# Reading a minibinder interface on an ATPase

The target, an ATPase sequence from Alphaproteobacteria: MLCANSALAGVQTASASQIALAFDVELAGPPSDAWKHVVDVAAWWSSEHTYSGQAKNLSLDVRPGGCWCESWAGGGVEHARVLMAIPGKALRLEGGFGPLQGMAVKATMTFTLKPAADPSKSQLHVVYLVNGTAESKLDGLAAPVDGVLSIQFGRLAALK

The starting binder, 85 residues long: MEETREERRRRIRRRYRELEEALERRIEEVEKDNPSLAEVLEELLIILLNVRDTHLGDDADEEDLEAAENVLNSVENFLGWLFPQ

Backbone model:
């Protein structure tokens, strides 16, 4: 019936030392086309969840060590760094994407793509794992982080 | 149809000031017992200060005001999840 429901929150685990979020969305096109949407972060990440207020300032250098960066006249931010990029299949990033930047935590976001039942579409699975210590008190951040990411992946899914 | 662009800018700047002050108070309240939350609040404050300086100057246009207001609303929403009173 329901495999995943963004309205029921993407939260899989929430403790003081760990958050695990998972999202499942369907994307237009086969994996090779969906990949182009996934890596075009400026087209789907929302402007109101940026440091500069403008998503056009975002970029992603799709290779190991590449930056998911925001750059504007007033400064710059590395939202995440690419750990793995396999076109049409997987993208793994390490980063805090804003509010988590100042915390001493380890965070990874992994996108995986595969064909959907309809071969003209793709199934995207995203996992965001954040590990800290008991003093990180991450459980209090699960709901807001889930809310922000649900918006972003909803916007990604709306790309044609 | 009521508000001029300059009136809207002043209203949005006032809301930024109020939220910045509220964040500063919250940071002071939590930093000893929850330094991780204090860092999250500091990041939100950094975002507000940057957006105010980038978009809410005397020459702000409609796109500037919309960007600034959208960021303000997103920060307020995030805080609502953190402090759900």
């Amino acid at each position: 019936m329901l495999c995943a429901n963004s309205a029921l929150a993407g939260v899989q685990t929430a403790s003081a030392s760990q958050i695990a979020l998972a999202f499942d969305v369907e994307l237009a096109g086969p994996p090779s086309d969906a990949w182009k949407h996934v890596v075009d972060v400026a087209a789907w990440w929302s402007s109101e969840h940026t440091y500069s207020g403008q998503a056009k300032n975002l970029s992603l250098d799709v290779r190991p060590g590449g930056c998911w960066c925001e750059s504007w006249a007033g400064g710059g931010v590395e939202h995440a760094r690419v750990l793995m990029a396999i076109p049409g299949k997987a993208l793994r990033l390490e980063g805090g994407f804003g509010p988590l930047q100042g915390m001493a935590v380890k965070a990874t976001m992994t996108f995986t793509l595969k064909p959907a039942a309809d071969p003209s579409k793709s199934q995207l699975h995203v996992v965001y794992l954040v590990n800290g210590t008991a003093e990180s008190k991450l459980d209090g951040l699960a709901a807001p982080v889930d809310g922000v990411l649900s918006i972003q992946f909803g916007r990604l899914a709306a790309l044609k | 149809m009521e508000e001029t662009r300059e009136e809207r800018r002043r209203r949005i700047r006032r809301r930024y000031r109020e939220l910045e002050e509220a964040l500063e108070r919250r940071i002071e309240e939590v930093e000893k017992d929850n330094p991780s939350l204090a860092e999250v609040l500091e990041e939100l404050l950094i975002i507000l200060l940057n957006v105010r300086d980038t978009h809410l100057g005397d020459d702000a246009d409609e796109e500037d005001l919309e960007a600034a207001e959208n960021v303000l609303n997103s920060v307020e929403n995030f805080l609502g999840w953190l402090f759900p009173q």

The site spans the target's loops at S47–Q54 and G98–M103, its strand residue W72, and a largely helical stretch from E135 to V148. The binder meets it mainly with helices 2 and 3. All structures here are computed, and every binding outcome is a prediction from those models rather than a measurement. Each variant makes one edit to the template, the best binder so far.

## 1. H55E in helix 2

True or false: H55E would cost the binder some of its binding.

Result: True, a loss is predicted. Histidine hydrogen-bonds to the backbone of target S52 and rests against target Q54. Glutamate only hydrogen-bonds to Q54, apparently a poor trade for the ring and its backbone bond.

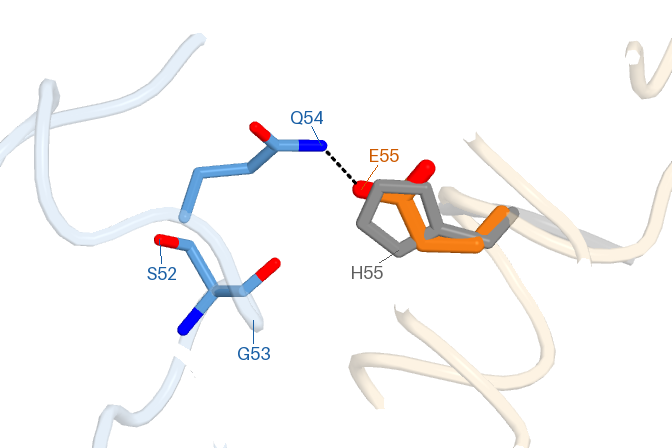
H55E beside target S52, G53 and Q54, with the old side chain gray, the new one orange and target residues blue. Dashes in these pictures mark polar contacts in a single prediction; the description keeps to bonds found in a majority of the models.

## 2. S74Q in helix 3

Does S74Q reduce the binder's hold on the target?

Result: Yes, the modelled hold weakens. Both side chains touch target E48 and H49 and bond to the E48 backbone, and glutamine adds a bond to target T50. Contacts shift elsewhere too; the longer side chain may fit this loop awkwardly.

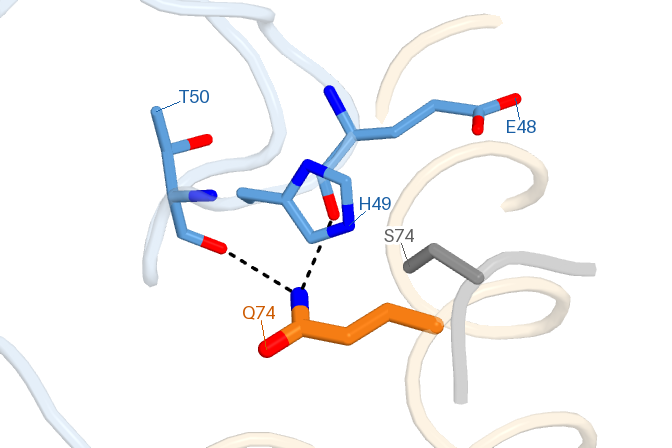
S74Q with target E48, H49 and T50.

## 3. S36G in helix 2

Could S36G boost affinity?

Result: No, predicted binding stays about level. Serine bonds to the backbone of target E135 and lies against target S136, whereas glycine merely grazes target M103. Those serine contacts seem dispensable.

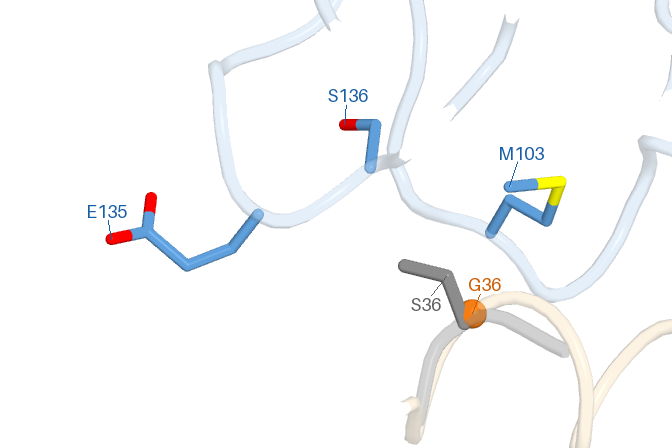
S36G with target M103, E135 and S136.

## 4. W81A in helix 3

Is the W81A variant worth pursuing?

Result: Yes, it is predicted to bind better. Tryptophan lies against target A143 and P144, while alanine keeps only P144. Lost contact does not itself explain a gain, but the large ring may crowd the target helix. W81A enters the template.

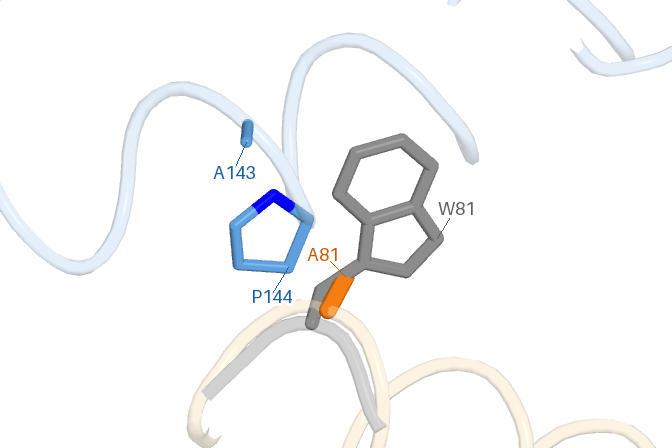
W81A with target A143 and P144.

## 5. E39D in helix 2

Should we expect E39D to boost binding?

Result: No, expect little change. Glutamate rests on target G102; the shorter aspartate keeps the negative charge but only brushes target G102 and M103. The glutamate's contact appears to add little.

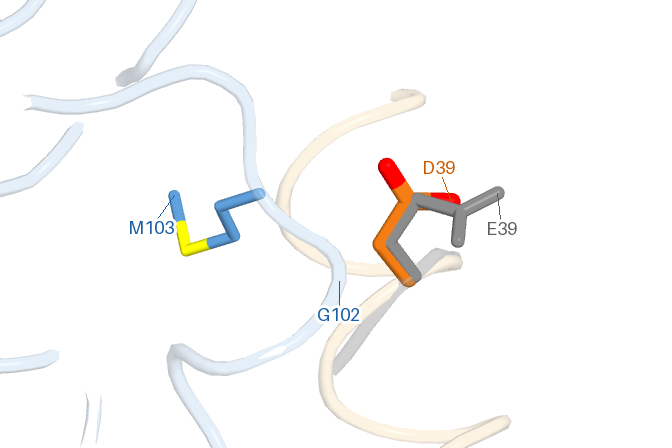
E39D with target G102 and M103.

## 6. F78W in helix 3

Does the F78W variant gain or lose affinity?

Result: It loses predicted affinity. Both rings sit against the target's nonpolar P99, P144 and V148. However, binder V71 and S74 lose contact with target E48 and H49 respectively, despite new polar bonds elsewhere. The larger ring may displace helix 3.

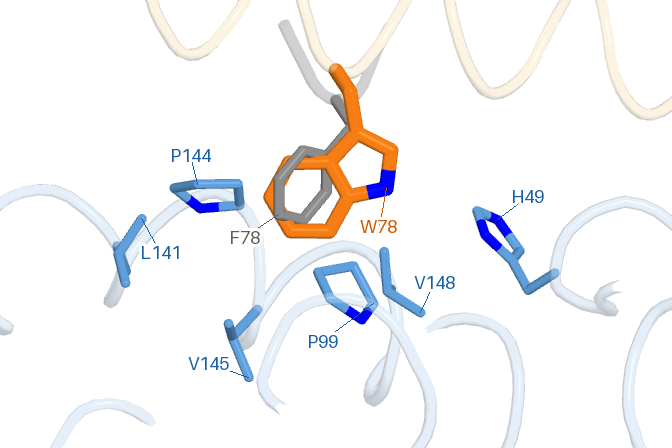
F78W with target H49, P99, P144 and V148.

## 7. S36N in helix 2

True or false: S36N would cost the binder some binding.

Result: False; predicted binding is essentially retained. Asparagine gives up the bond to target E135 and touches target M103 and S136. As with glycine, the position seems tolerant.

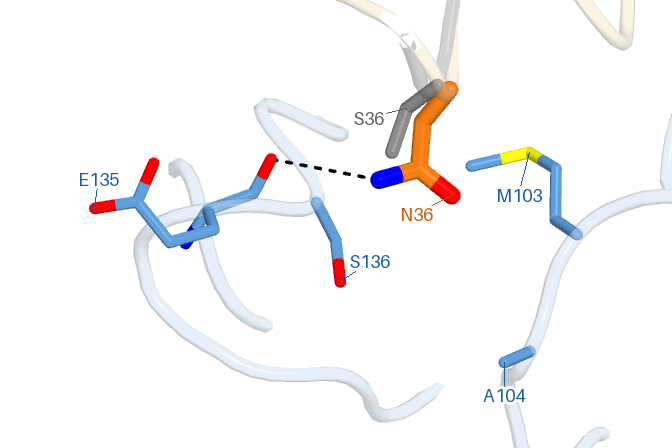
S36N with target M103, E135 and S136.

## 8. V40L in helix 2

Does V40L reduce the binder's hold?

Result: Yes, the computed hold is reduced. In the template, valine nestles against target M103 and L141. Leucine also reaches target P99, but binder F78 loses that proline and binder E43 loses target Q101. The extra carbon may disturb a well-filled hydrophobic patch.

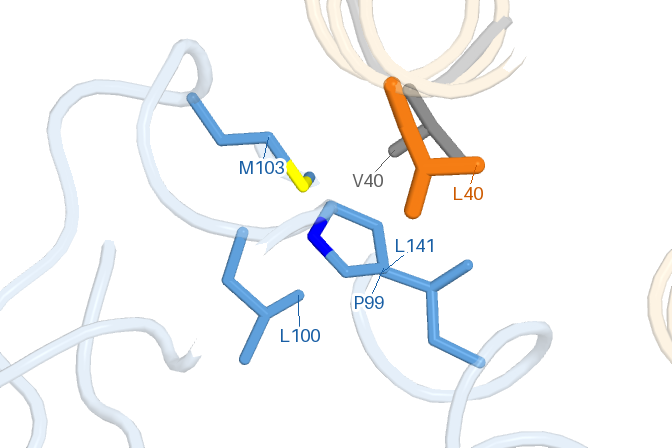
V40L with target P99, M103 and L141.

## 9. V51W in helix 2

Could V51W boost affinity?

Result: No, predicted binding falls sharply. Valine only skims target Y51, S52 and G53. Tryptophan presses on the last two and bonds to the Y51 backbone, but binder N50 loses its bond to target W72, and binder E39 and H55 lose packing. The bulk probably pries neighbors away.

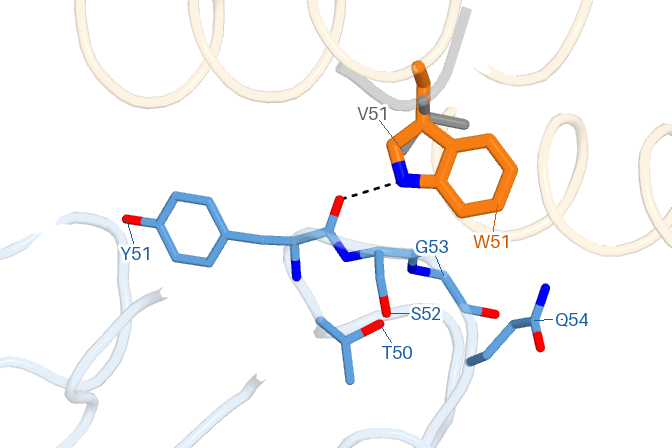
V51W with target Y51, S52 and G53.

## 10. V71Y in helix 3

Is the V71Y variant worth pursuing?

Result: No, it is predicted to bind much worse. Valine lies against target E48, whereas tyrosine meets target Y51. Despite new bonds elsewhere, binder V40 loses target L141, and binder E43 loses target P99 and Q101. The ring may force the binder to sit differently.

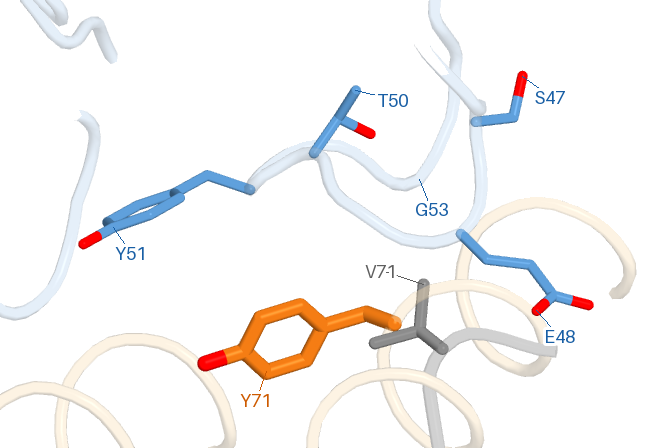
V71Y with target E48, Y51 and G53.

## 11. L82W in helix 3

Should we expect L82W to boost binding?

Result: No, expect a steep decline. Leucine touches target P144, and tryptophan adds target G140 and L141. Yet binder E43, V71 and S74 each lose a contact, while others form elsewhere, suggesting that the ring fits only by shifting the interface.

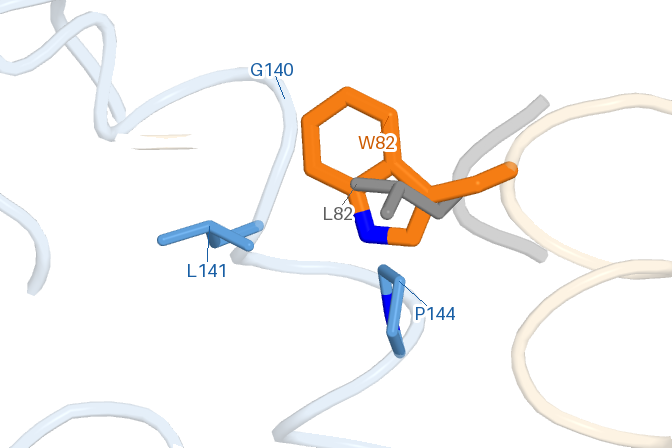
L82W with target G140, L141 and P144.

## 12. I47N in helix 2

Does the I47N variant gain or lose affinity?

Result: It loses affinity in the model. Isoleucine packs against target Y51. Asparagine keeps that contact and adds a bond to its backbone, but binder V40 and E43 lose packing. The tyrosine seems to prefer a hydrophobic partner here.

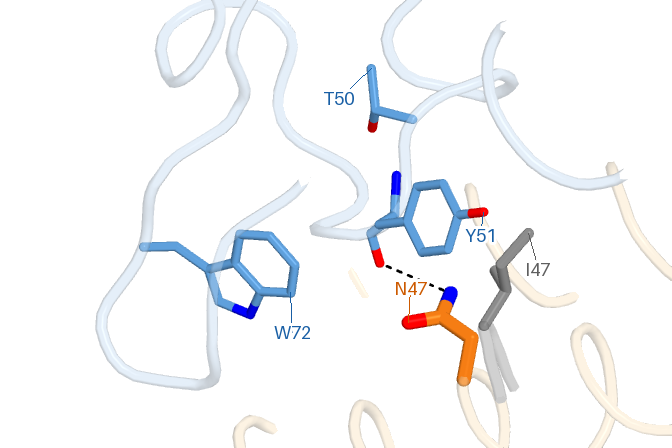
I47N with target T50, Y51 and W72.

## 13. L44M in helix 2

True or false: L44M would cost the binder some binding.

Result: True, predicted binding drops. Leucine has only a glancing contact with target P99, and methionine has no consistent target contact. So small a difference leaves the loss largely unexplained.

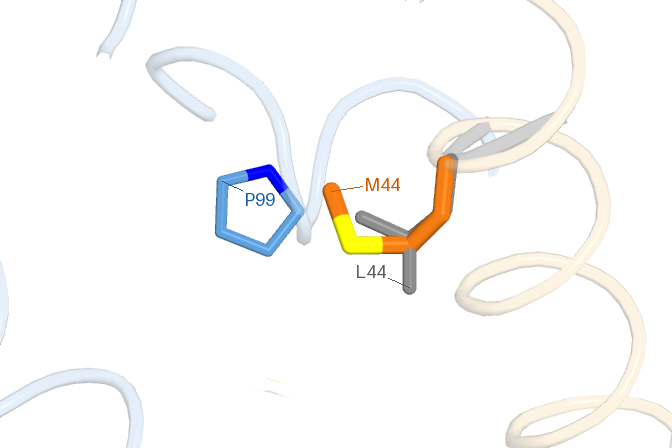
L44M with target P99.

## 14. L82F in helix 3

Does L82F reduce the binder's hold?

Result: Yes, the modelled hold is greatly reduced. Like tryptophan, phenylalanine extends beyond target P144 to G140 and L141, and binder E43, V71 and S74 lose the same contacts. Two aromatic variants now suggest little room for a ring.

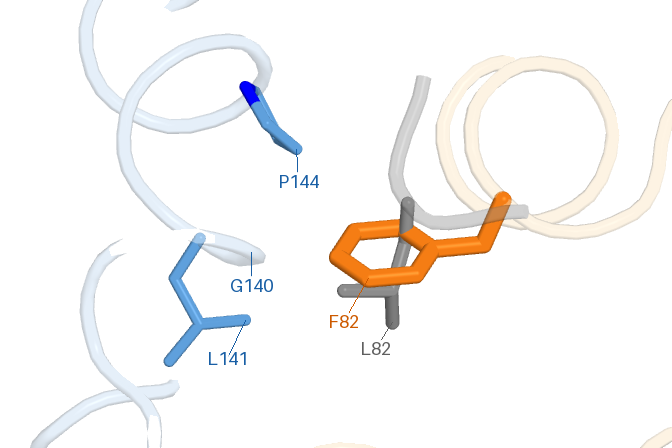
L82F with target G140, L141 and P144.

## 15. E39A in helix 2

Could E39A boost affinity?

Result: Yes, a gain is predicted. Alanine gives up glutamate's packing against target G102, only brushing it and target M103, while binder S36 gains a bond to the backbone of target S136. Since aspartate changes little, removing charge may matter more than shortening; alanine also favors helices. E39A joins W81A in the template.

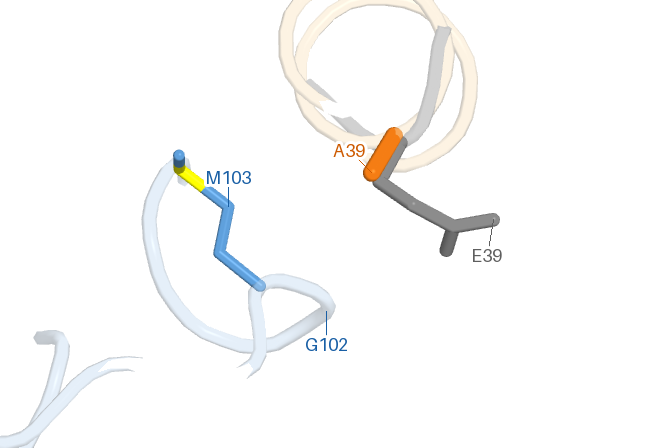
E39A with target G102 and M103.

## 16. S74G in helix 3

Is the S74G variant worth pursuing?

Result: Not for binding, which is predicted to stay about the same. Glycine loses the bond to target E48 and scarcely reaches E48 or H49. Contacts elsewhere shift just as with S74Q, so glutamine's penalty more plausibly comes from its size than from those shifts.

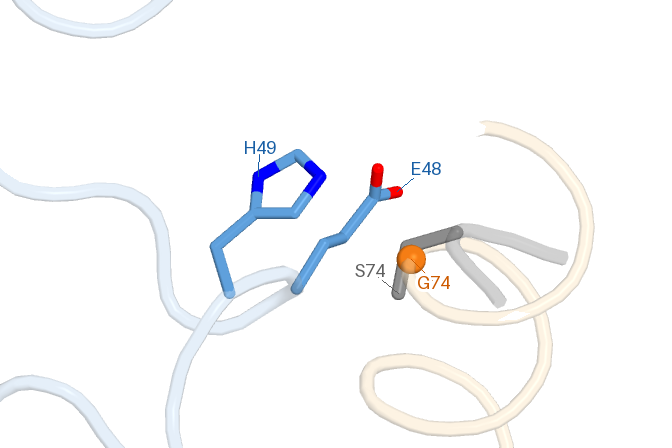
S74G with target E48 and H49.

## 17. V71I in helix 3

Should we expect V71I to boost binding?

Result: No, expect a decline. Isoleucine keeps valine's contact with target E48 and adds target G53. The contacts show no obvious cause, but together with tyrosine's larger loss, this suggests tight space.

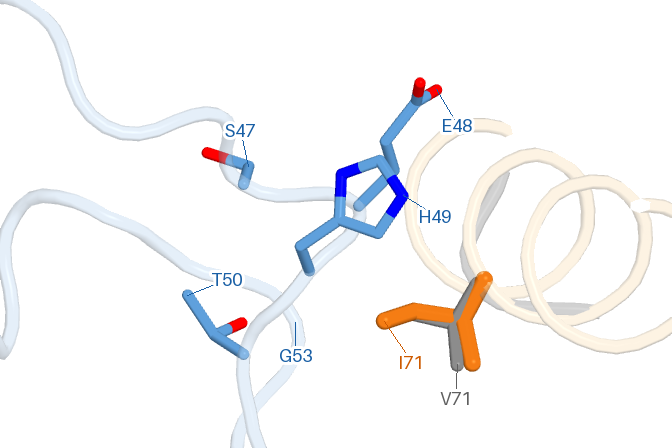
V71I with target E48 and G53.

## 18. N77R in helix 3

Does the N77R variant gain or lose affinity?

Result: Neither; predicted affinity barely moves. Asparagine makes no lasting target contact, while arginine forms a salt bridge with target E48. Shedding water and restraining a flexible side chain may offset the attraction.

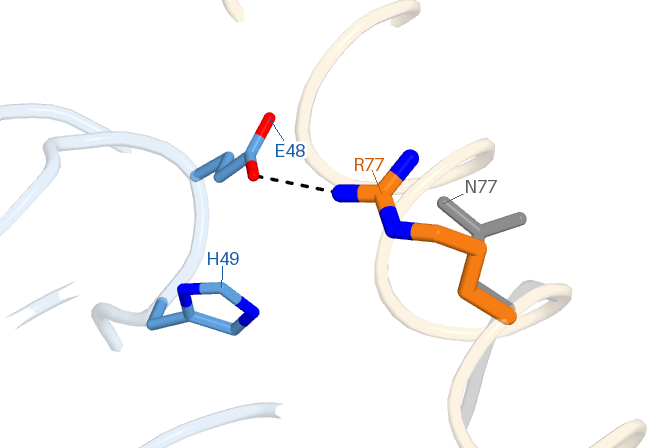
N77R with target E48 and H49.

## What this target wants

The best design carries W81A and E39A: MEETREERRRRIRRRYRELEEALERRIEEVEKDNPSLAAVLEELLIILLNVRDTHLGDDADEEDLEAAENVLNSVENFLGALFPQ

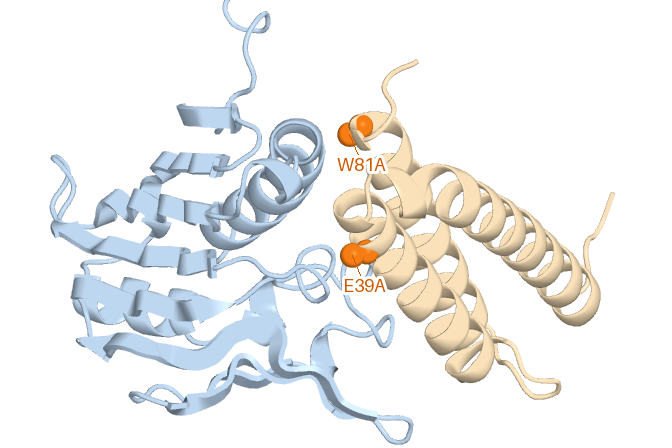
The final complex, with the target pale blue, the binder pale orange and the changed side chains as orange spheres.

This design is predicted to bind far better than the start, with a confidently modelled interface.

The predictions favor closely fitted hydrophobic side chains on the binder: V40 against target M103 and L141, I47 against target Y51, F78 against target P99, P144 and V148, and L82 against target P144. They also favor keeping binder H55, which bonds to the target's S52 backbone, and L44. Binder D33, E43 and N50 hydrogen-bond to target K137, Y51 and W72 respectively, though no variant tests them.

Elsewhere on the binder, the models prefer small residues: alanine at 39 and 81, valine at 51 and 71, and serine or glycine at 74. Positions 36 and 77 tolerate the edits tried. Avoid aromatic rings at 51, 71 and 82, extra bulk at 40, 74 and 78, and asparagine at 47. At this site, an added contact or hydrogen bond is no guarantee of stronger predicted binding.